The surface this binder covers belongs to a DUF6879 domain-containing protein from Actinomycetes. It combines the first few residues of the target chain, one face of a helix, and a patch of strand and loop rich in aromatic side chains. Acidic groups are scattered among the greasy ones, so both shape and charge matter here. The binder is a minibinder of 71 residues that meets this surface with two helices and the loop joining them. The structures and the outcomes below are all computational predictions: they give a structure prediction model's view of the interface, not a laboratory measurement.

Target sequence: MPESFDELLAKCSRTALKLEFRDQYMSGDPGYVAWEAGDLDRAVEEYAGWTATARGAIERGVQMKRARVVSEPVSEYITFEHAVTARVNVAAGEQIRWVPRQRVSDLALPGNDVWIFDDSVLQFCLFGGDGRFVANEVNTDPDLVKLCVTAFEAAWERGIDHDQYSVSA
Starting binder sequence: MTTKELIEKYAKEIEKYSKQIAKIADKLASGAASKGTQWWYMYEAELALYIRLLAESKKNYAEAVEAYLNQ

In silico complex, binder last:
Amino acid sequence: MPESFDELLAKCSRTALKLEFRDQYMSGDPGYVAWEAGDLDRAVEEYAGWTATARGAIERGVQMKRARVVSEPVSEYITFEHAVTARVNVAAGEQIRWVPRQRVSDLALPGNDVWIFDDSVLQFCLFGGDGRFVANEVNTDPDLVKLCVTAFEAAWERGIDHDQYSVSA
Amino acid sequence: MTTKELIEKYAKEIEKYSKQIAKIADKLASGAASKGTQWWYMYEAELALYIRLLAESKKNYAEAVEAYLNQ
Repeated sequence: MPESFDELLAKCSRTALKLEFRDQYMSGDPGYVAWEAGDLDRAVEEYAGWTATARGAIERGVQMKRARVVSEPVSEYITFEHAVTARVNVAAGEQIRWVPRQRVSDLALPGNDVWIFDDSVLQFCLFGGDGRFVANEVNTDPDLVKLCVTAFEAAWERGIDHDQYSVSA
Repeated sequence: MTTKELIEKYAKEIEKYSKQIAKIADKLASGAASKGTQWWYMYEAELALYIRLLAESKKNYAEAVEAYLNQ
């Protein structure tokens, strides 16, 4: 029986790891639209619900880490994500690293964005070619979990902490 | 698994999916995820999935009851 994101996060007790690969998500995202209009405060506000959710898990003792694999020079969408990260993700207590894609050419990486909960449950995040969210898919196959954990750890090691990563290339 | 055990299994699935649908609907209605964000669309996709699974469990439940009654 597939568990929801909220169920997986509520059950998570040690680590919630996110590995992300896309240079573009939804161009119609209201945070992105606000940021393009020059309204960073509004862009941040659109994600206040996520900040609260992540903070809740972190306050329970969950260690949240996000590795964002990006192509350089970064896209306008990634520039937006970078611009809001301190006030959305870091403010909640997430640890964020940016991973230039050229640094991971030799890694075996999963084909989709993925959450890894307690090194035991995967939730793949599937997007269409236009960046539209399509579906989440839960998987607990131990071999696939190990592949994704290994990939996350390798990408993380090569990543740059958010406060040290510049998007002006 | 016996047909009676299948009836009980599908009854539990129906209850579980119904509860999950209600929780996700409350999440969307409350505005916890801002409309149009990827996070909002995630909840919409989960809602659609659980609605499909509920329909499937209801179908399987009806079939299990019919099989049990034909024993």

In the starting design, binder helix 1 runs past the target's first residues: Lys16 and Tyr17 rest on Met1, Gln20 hydrogen-bonds to Glu7, and Lys27 forms a salt bridge with Asp6. In the loop, Ser34 hydrogen-bonds to Glu46 and Thr37 sits against Pro30 and Tyr47. Helix 2 supplies the rest. Gln38, Trp39, Tyr41, Met42 and Ala45 cover the aromatic patch and the target helix, while Tyr43, Glu46, Leu49, Tyr50 and Leu53 line up along the target's first six residues. Each candidate below is compared with the baseline, meaning the best design up to that point.

The first candidate carries M42A. Met42, on helix 2 of the binder, lies against Phe5 and Phe133 of the target. The candidate ranks far worse, and the baseline is kept. Ala42 still reaches Phe133 but no longer Phe5, and binder Tyr41 moves onto Phe133 as well. The likely reason is size: alanine is too short to fill the space between two phenylalanines.

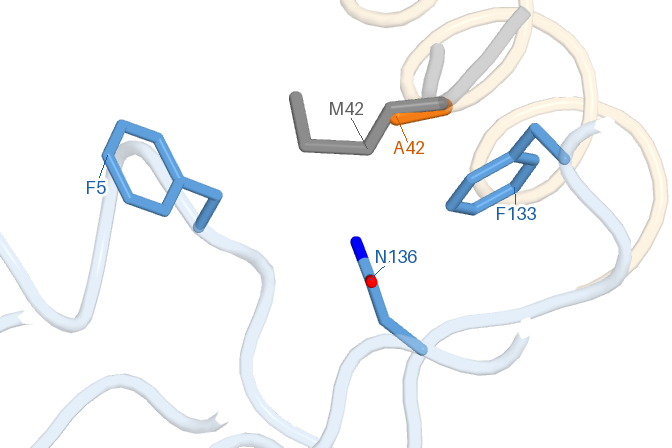
M42A beside target residues Phe5, Phe133 and Asn136, with the old side chain in gray, the new one in orange and the target in blue. These views use one predicted model apiece and draw its polar contacts as dashes; a bond that most other predictions lack is treated as absent in the text.

Next comes Y43W/L49E/Y50F, all on helix 2. Tyr43 hydrogen-bonds to Asp6, Leu49 touches Pro2, and Tyr50 hydrogen-bonds to the backbone of Pro2 and Ser4. Predicted binding is greatly reduced, so the baseline does not change. Trp43 and Phe50 keep some contact with the target but lose those hydrogen bonds, and Glu49 holds nothing steadily. Both aromatic swaps remove a hydroxyl, which probably hurts, though the three effects cannot be separated here.

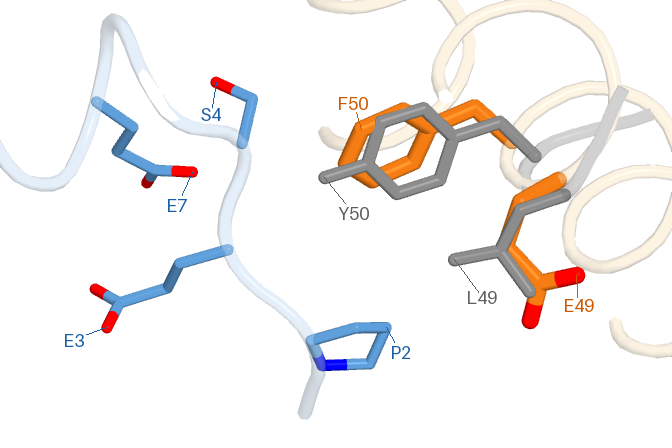
Y50F and L49E near target residues Pro2, Glu3, Ser4 and Glu7.

K16V/S34Y/M42I spreads its substitutions across helix 1, the loop and helix 2. Lys16 touches Met1, Ser34 hydrogen-bonds to the side chain and backbone of Glu46, and Met42 fills in against Phe5 and Phe133. The model predicts a large loss, and the baseline stands. It finds no placement it trusts for this candidate, so there are no new contacts to read. A bulky tyrosine in place of a small serine may be part of the trouble, but nothing isolates it.

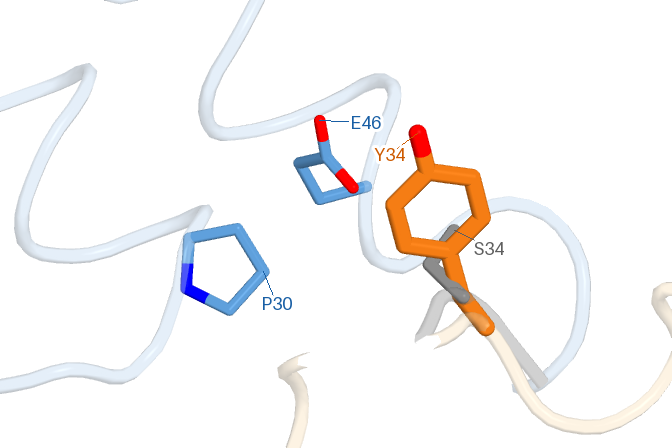
S34Y, laid onto the earlier design's pose, beside target residues Pro30 and Glu46.

Q38L/Y41L trades two polar side chains for greasy ones at the start of helix 2. Gln38 lies over Tyr25, Met26 and Phe127 and hydrogen-bonds to Tyr77, while its backbone hydrogen-bonds to Asp29. Tyr41 rests on Met26. Predicted binding is unchanged, and the baseline is retained. Leu38 keeps Tyr25, Phe127 and the backbone bond, and Leu41 keeps Met26. The surface here is largely hydrophobic, which may be why leucine serves about as well.

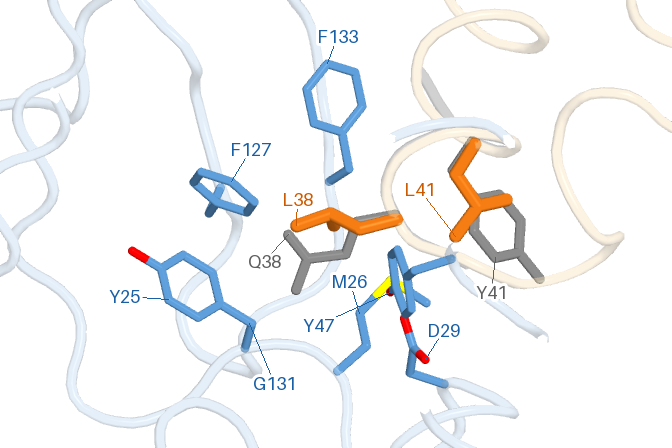
Q38L and Y41L around target residues Tyr25, Met26, Asp29, Tyr47, Phe127, Gly131 and Phe133.

W39S is a single substitution on helix 2, where Trp39 spreads over Gly49, Trp50 and Thr53 of the target helix. The candidate ranks level with the baseline, which is not replaced. Ser39 has no lasting contact with the target, and the backbone bond from Gln38 to Asp29 is lost, while Tyr41 picks up Phe133. The contacts alone would suggest a loss, so they do not explain this result. It does suggest that the large indole contributes less than its footprint implies.

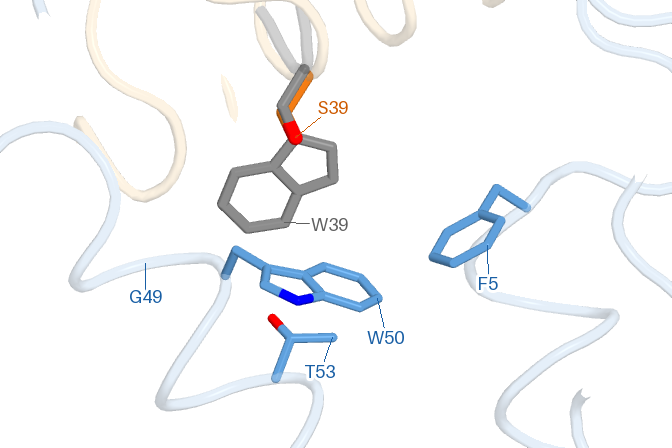
W39S facing target residues Phe5, Gly49, Trp50 and Thr53.

Q38F/Y41L returns to the same two positions as the leucine pair, this time with an aromatic ring at 38. In the baseline, Gln38 covers Tyr25, Met26 and Phe127, and Tyr41 covers Met26. There is no predicted gain or loss to speak of, and the baseline holds. Phe38 sits on Phe127 and Phe133 and keeps the backbone bond to Asp29; Leu41 stays on Met26. Trp39 shifts toward Phe5, away from Gly49 and Thr53. One set of hydrophobic contacts seems to replace another of similar worth.

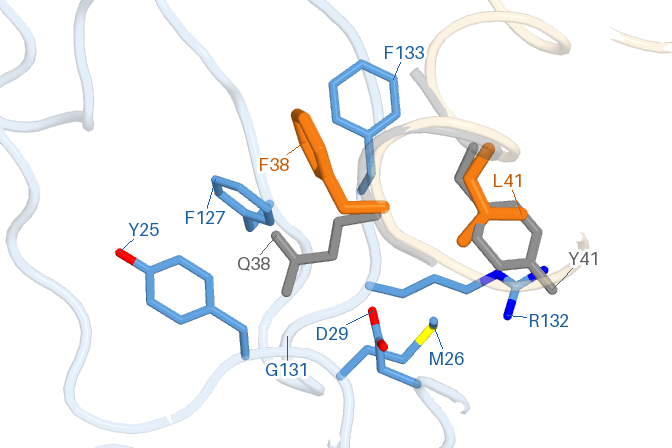
Q38F and Y41L near target residues Tyr25, Met26, Asp29, Phe127, Gly131, Arg132 and Phe133.

Q38W/L53I tests a still larger ring at 38, along with a reshaped side chain at 53, where Leu53 touches Pro2. Predicted binding again comes out about equal, and the baseline remains. Trp38 only grazes Met26, Asp29 and Phe133, and Ile53 stays on Pro2. Lys16 lets go of Met1, while Tyr41 gains Phe133. Trp38 may be too bulky to settle closely, yet that costs little overall.

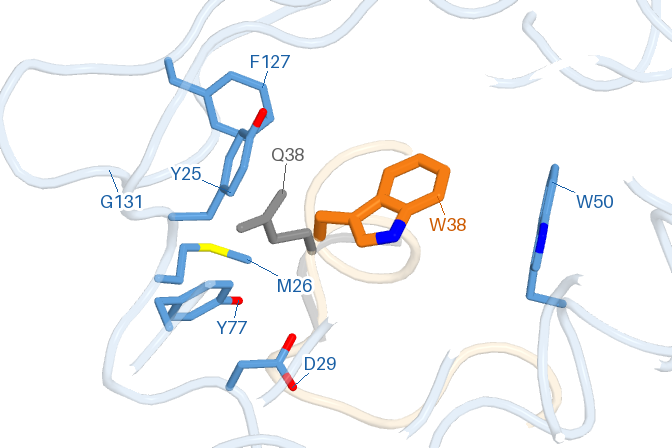
Q38W among target residues Tyr25, Met26, Asp29, Trp50, Tyr77, Phe127 and Gly131.

K16H/W39F pairs a change on helix 1, where Lys16 touches Met1, with one on helix 2, where Trp39 covers Gly49, Trp50 and Thr53. This candidate ranks better and becomes the new baseline. His16 keeps Met1 and adds a hydrogen bond to Glu7. Phe39 keeps all three of the tryptophan's partners and adds Phe5. Some contacts go: the Gln38 backbone bond to Asp29, and Leu49 on Pro2. A smaller ring that still covers the helix, and a polar ring near an acid, both look favorable, but the pair was not split.

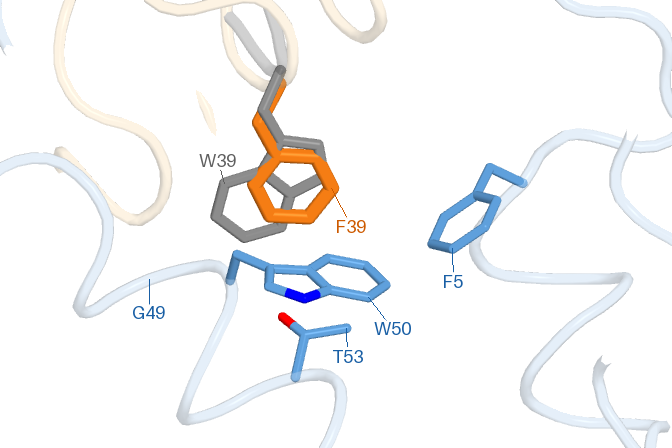
W39F against target residues Phe5, Gly49, Trp50 and Thr53.

Q20N/S30T/Y41E builds on that. Gln20 lies against Glu7, Ser30 has no steady contact with the target, and Tyr41 touches Met26 and Phe133. The combination is predicted to boost binding, and it replaces the baseline. Asn20 hydrogen-bonds to both Ser4 and Glu7, Thr30 still touches nothing steadily, and Glu41 stays on Met26 but leaves Phe133. The Gln38 backbone bond to Asp29 returns, while Tyr50 loses a hydrogen bond to Glu7. The added polar contacts at 20 are a plausible source of the gain, though not a proven one.

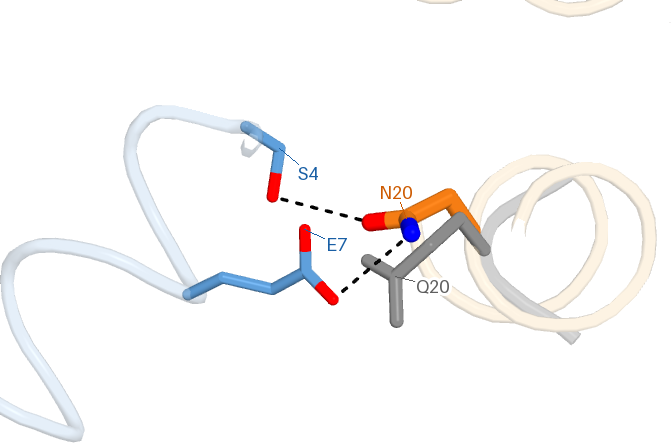
Q20N beside target residues Ser4 and Glu7.

K12Y/H16Y/S34K puts two tyrosines on helix 1 and a lysine in the loop. Lys12 just brushes Met1, His16 touches Met1 and hydrogen-bonds to Glu7 and the backbone of Pro2, and Ser34 hydrogen-bonds to Glu46. The candidate ranks worse, leaving the baseline in place. Tyr12 and Tyr16 both cover Met1, and Tyr16 keeps its bond to Glu7. Lys34 lies on Glu46 without the serine's hydrogen bonds, and Asn20 loses Ser4. More aromatic surface on Met1 apparently does not make up for the lost polar contacts.

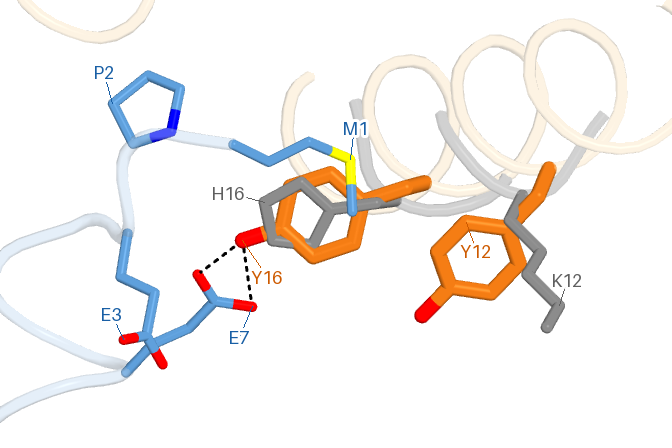
H16Y and K12Y near target residues Met1, Pro2, Glu3 and Glu7.

K12E/Q38L reverses a charge at the edge of helix 1 and brings leucine back to 38. Lys12 grazes Met1; Gln38 sits on Phe127, with its backbone bonded to Asp29. Predicted binding is unchanged, and so is the baseline. Glu12 grazes Met1 just as lysine did, and Leu38 reproduces both contacts of glutamine. With the contacts the same, an equal ranking is unsurprising.

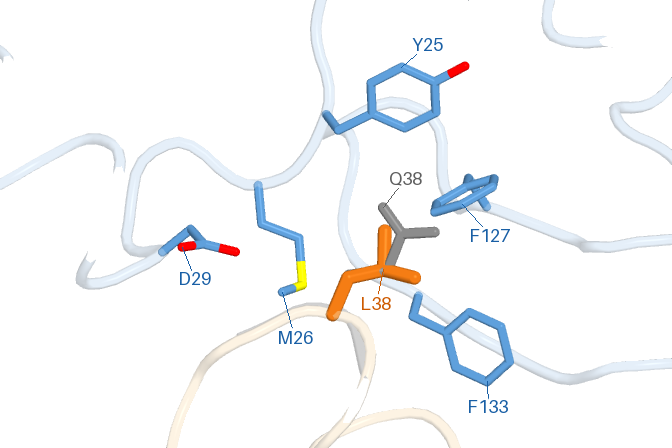
Q38L over target residues Tyr25, Met26, Asp29, Phe127 and Phe133.

A32V/T37L/Y43H changes two loop residues and one on helix 2. Ala32 lightly meets Gly49 and Trp50, Thr37 nestles among Asp29, Pro30, Glu46 and Tyr47, and Tyr43 hydrogen-bonds to Asp6. The set is predicted to destabilize the complex severely, and the baseline is kept. The model cannot place this binder with confidence, so no contacts can be compared. Larger side chains in a close-fitting loop are one possible cause, and the loss of Tyr43 is another.

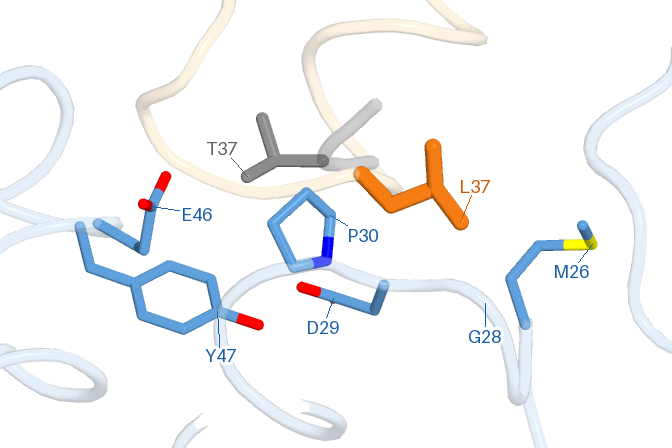
T37L amid target residues Met26, Gly28, Asp29, Pro30, Glu46 and Tyr47.

K12Y/K27V/L49F affects three contacts with the target's first residues. Lys12 grazes Met1, Lys27 forms a salt bridge with Asp6, and Leu49 skims Pro2. The candidate ranks far worse, and the baseline goes on unchanged. Again the predicted placement is too uncertain to interpret. Valine cannot pair with Asp6 as a charged lysine does, which may matter most, but the three substitutions were only seen together.

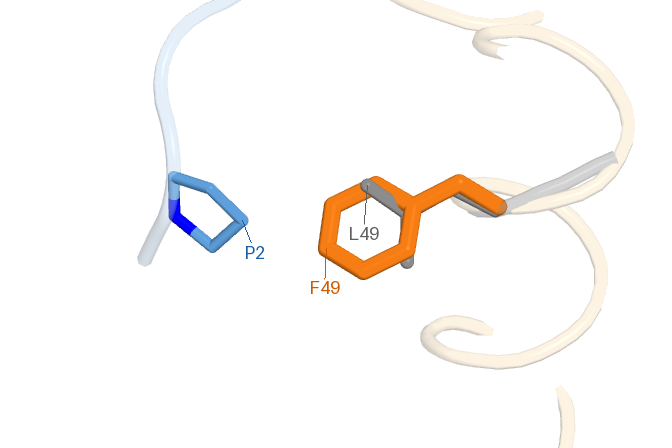
L49F, laid onto the earlier design's pose, beside target residue Pro2.

Y50R is a single substitution on helix 2, where Tyr50 hydrogen-bonds to the backbone of Pro2 and Ser4. It is predicted to diminish binding, so the baseline stays. Arg50 keeps the bond to Pro2 and still touches Ser4, but the bond to Ser4's backbone is gone. Nearby, His16 loses Pro2 and Asn20 loses Ser4, while Glu41 gains a salt bridge with Arg132. A long charged chain seems a poorer fit than tyrosine among these contacts.

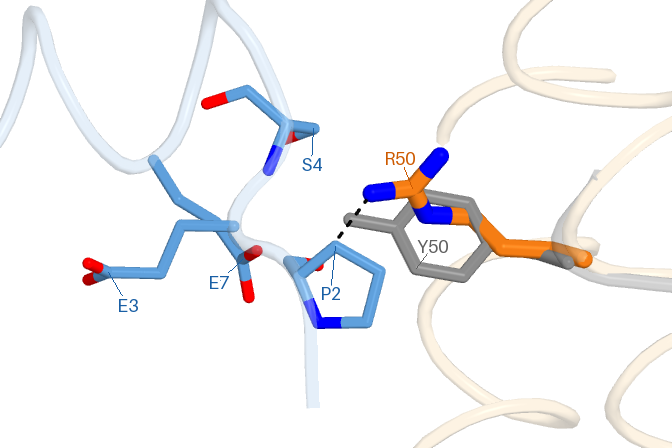
Y50R near target residues Pro2, Glu3, Ser4 and Glu7.

K12L/E41S/E46K removes or reverses charge at three places. Lys12 grazes Met1, Glu41 rests on Met26, and Glu46 touches Ser4 and hydrogen-bonds to the backbone of Phe5. A large predicted loss follows, and the baseline is not displaced. The model commits to no clear arrangement. Swapping the negative charge of Glu46 for a positive one is a likely contributor, since it disturbs an existing hydrogen bond, but the other two may share the blame.

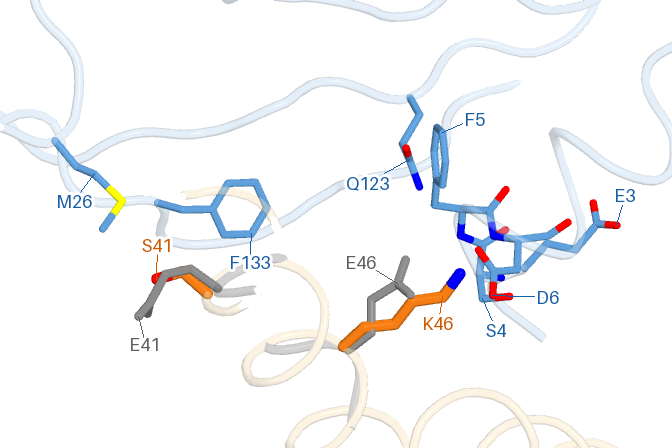
E46K and E41S, laid onto the earlier design's pose, with target residues Glu3, Ser4, Phe5, Asp6, Met26, Gln123 and Phe133.

L49E stands alone this time. Leu49 makes only slight contact with Pro2. The candidate ranks better and is taken as the new baseline. Glu49 has no steady partner on the target. Elsewhere Glu41 gains a salt bridge with Arg132, and Glu13 leaves Met1. That salt bridge could help, but it also appears in the weaker Y50R candidate, so it is not a full explanation.

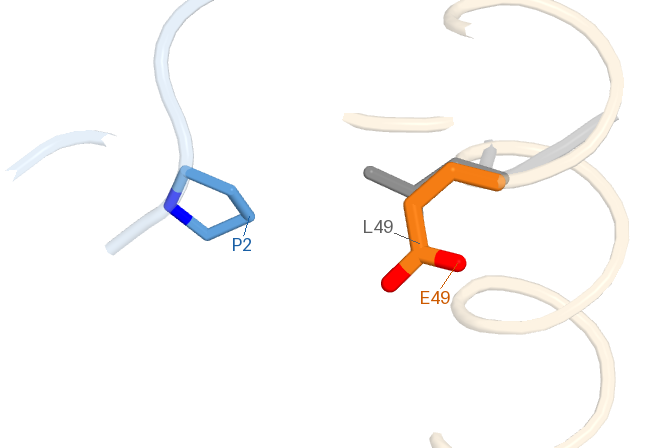
L49E beside target residue Pro2.

Y43W isolates a substitution seen earlier in company. Tyr43 hydrogen-bonds to Asp6 and lies against it. Predicted binding is reduced sharply, and the baseline survives. Trp43 hardly meets Asp6, Ser34 loses part of its hold on Glu46, and Phe39 leaves Gly49. Tryptophan is aromatic but lacks tyrosine's hydroxyl, which probably explains the missing bond to Asp6.

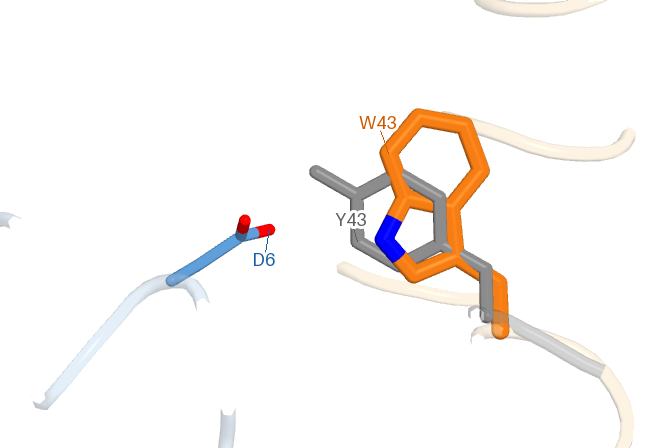
Y43W beside target residue Asp6.

H16Y/E41D/Y43S changes three contact residues. His16 touches Met1 and hydrogen-bonds to Glu7, Glu41 pairs with Arg132 and covers Met26, and Tyr43 hydrogen-bonds to Asp6. The candidate ranks far worse, and the baseline is retained. Tyr16 does well by its contacts, holding Met1, Glu7 and the backbone of Pro2. Asp41, one carbon shorter, loses the salt bridge, and Ser43 has no steady contact at all. Serine has a hydroxyl but is probably too small to reach Asp6.

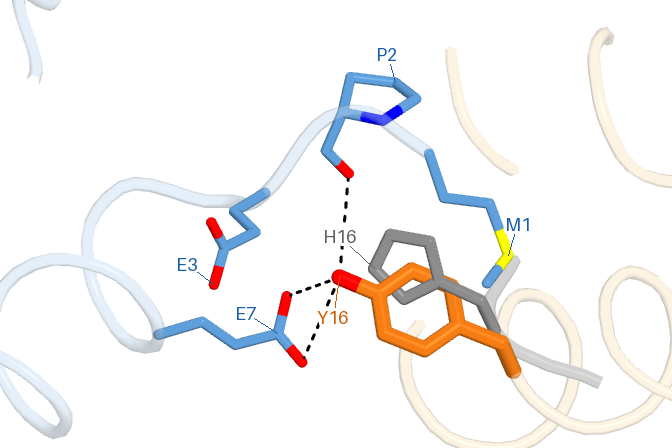
H16Y near target residues Met1, Pro2, Glu3 and Glu7.

The best design overall is therefore the L49E candidate, which differs from the start by K16H, Q20N, S30T, W39F, Y41E and L49E. It ranks far better than the starting design, and its predicted interface is a confident one.

Final binder sequence: MTTKELIEKYAKEIEHYSKNIAKIADKLATGAASKGTQFWEMYEAELAEYIRLLAESKKNYAEAVEAYLNQ

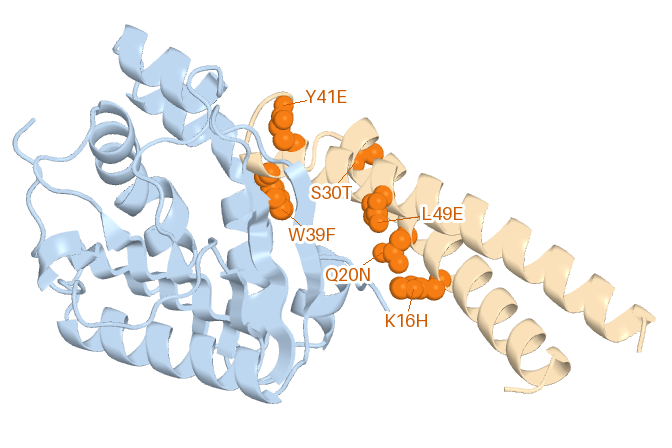
The whole final complex, with the target in pale blue, the binder in pale orange and the side chains that differ from the start as orange spheres.

Taken together, the predictions favor a binder that keeps a few exact contacts and allows variation around them. The clearest anchors are on helix 2. Position 43 wants tyrosine, whose ring and hydroxyl together reach Asp6: tryptophan alone is costly, and histidine and serine appear only in failing groups. Position 42 wants a long, greasy side chain against Phe5 and Phe133. Alanine alone is costly there, and isoleucine was tried only in a failing group. Position 50 favors tyrosine, bonded to the backbone of Pro2 and Ser4, over arginine.

Other contacts look worth keeping on weaker evidence, because they were changed only in groups: Lys27 facing Asp6, Glu46 near Ser4 and Phe5, and the small polar Ser34 and Thr37 in the loop. On helix 1, polar His16 and Asn20 suit the area around Glu7 and Ser4, although each arrived with partners.

Position 38 is forgiving, accepting leucine, phenylalanine or tryptophan in pairs that rank level. Position 39 tolerates even serine, and phenylalanine there is part of an improved pair. Glutamate at 41 can reach Arg132, and glutamate at 49 is favored over leucine although it touches nothing steadily. What to avoid is shortening Met42, replacing Tyr43, and, more tentatively, crowding the loop or removing the charges that face the target's first residues.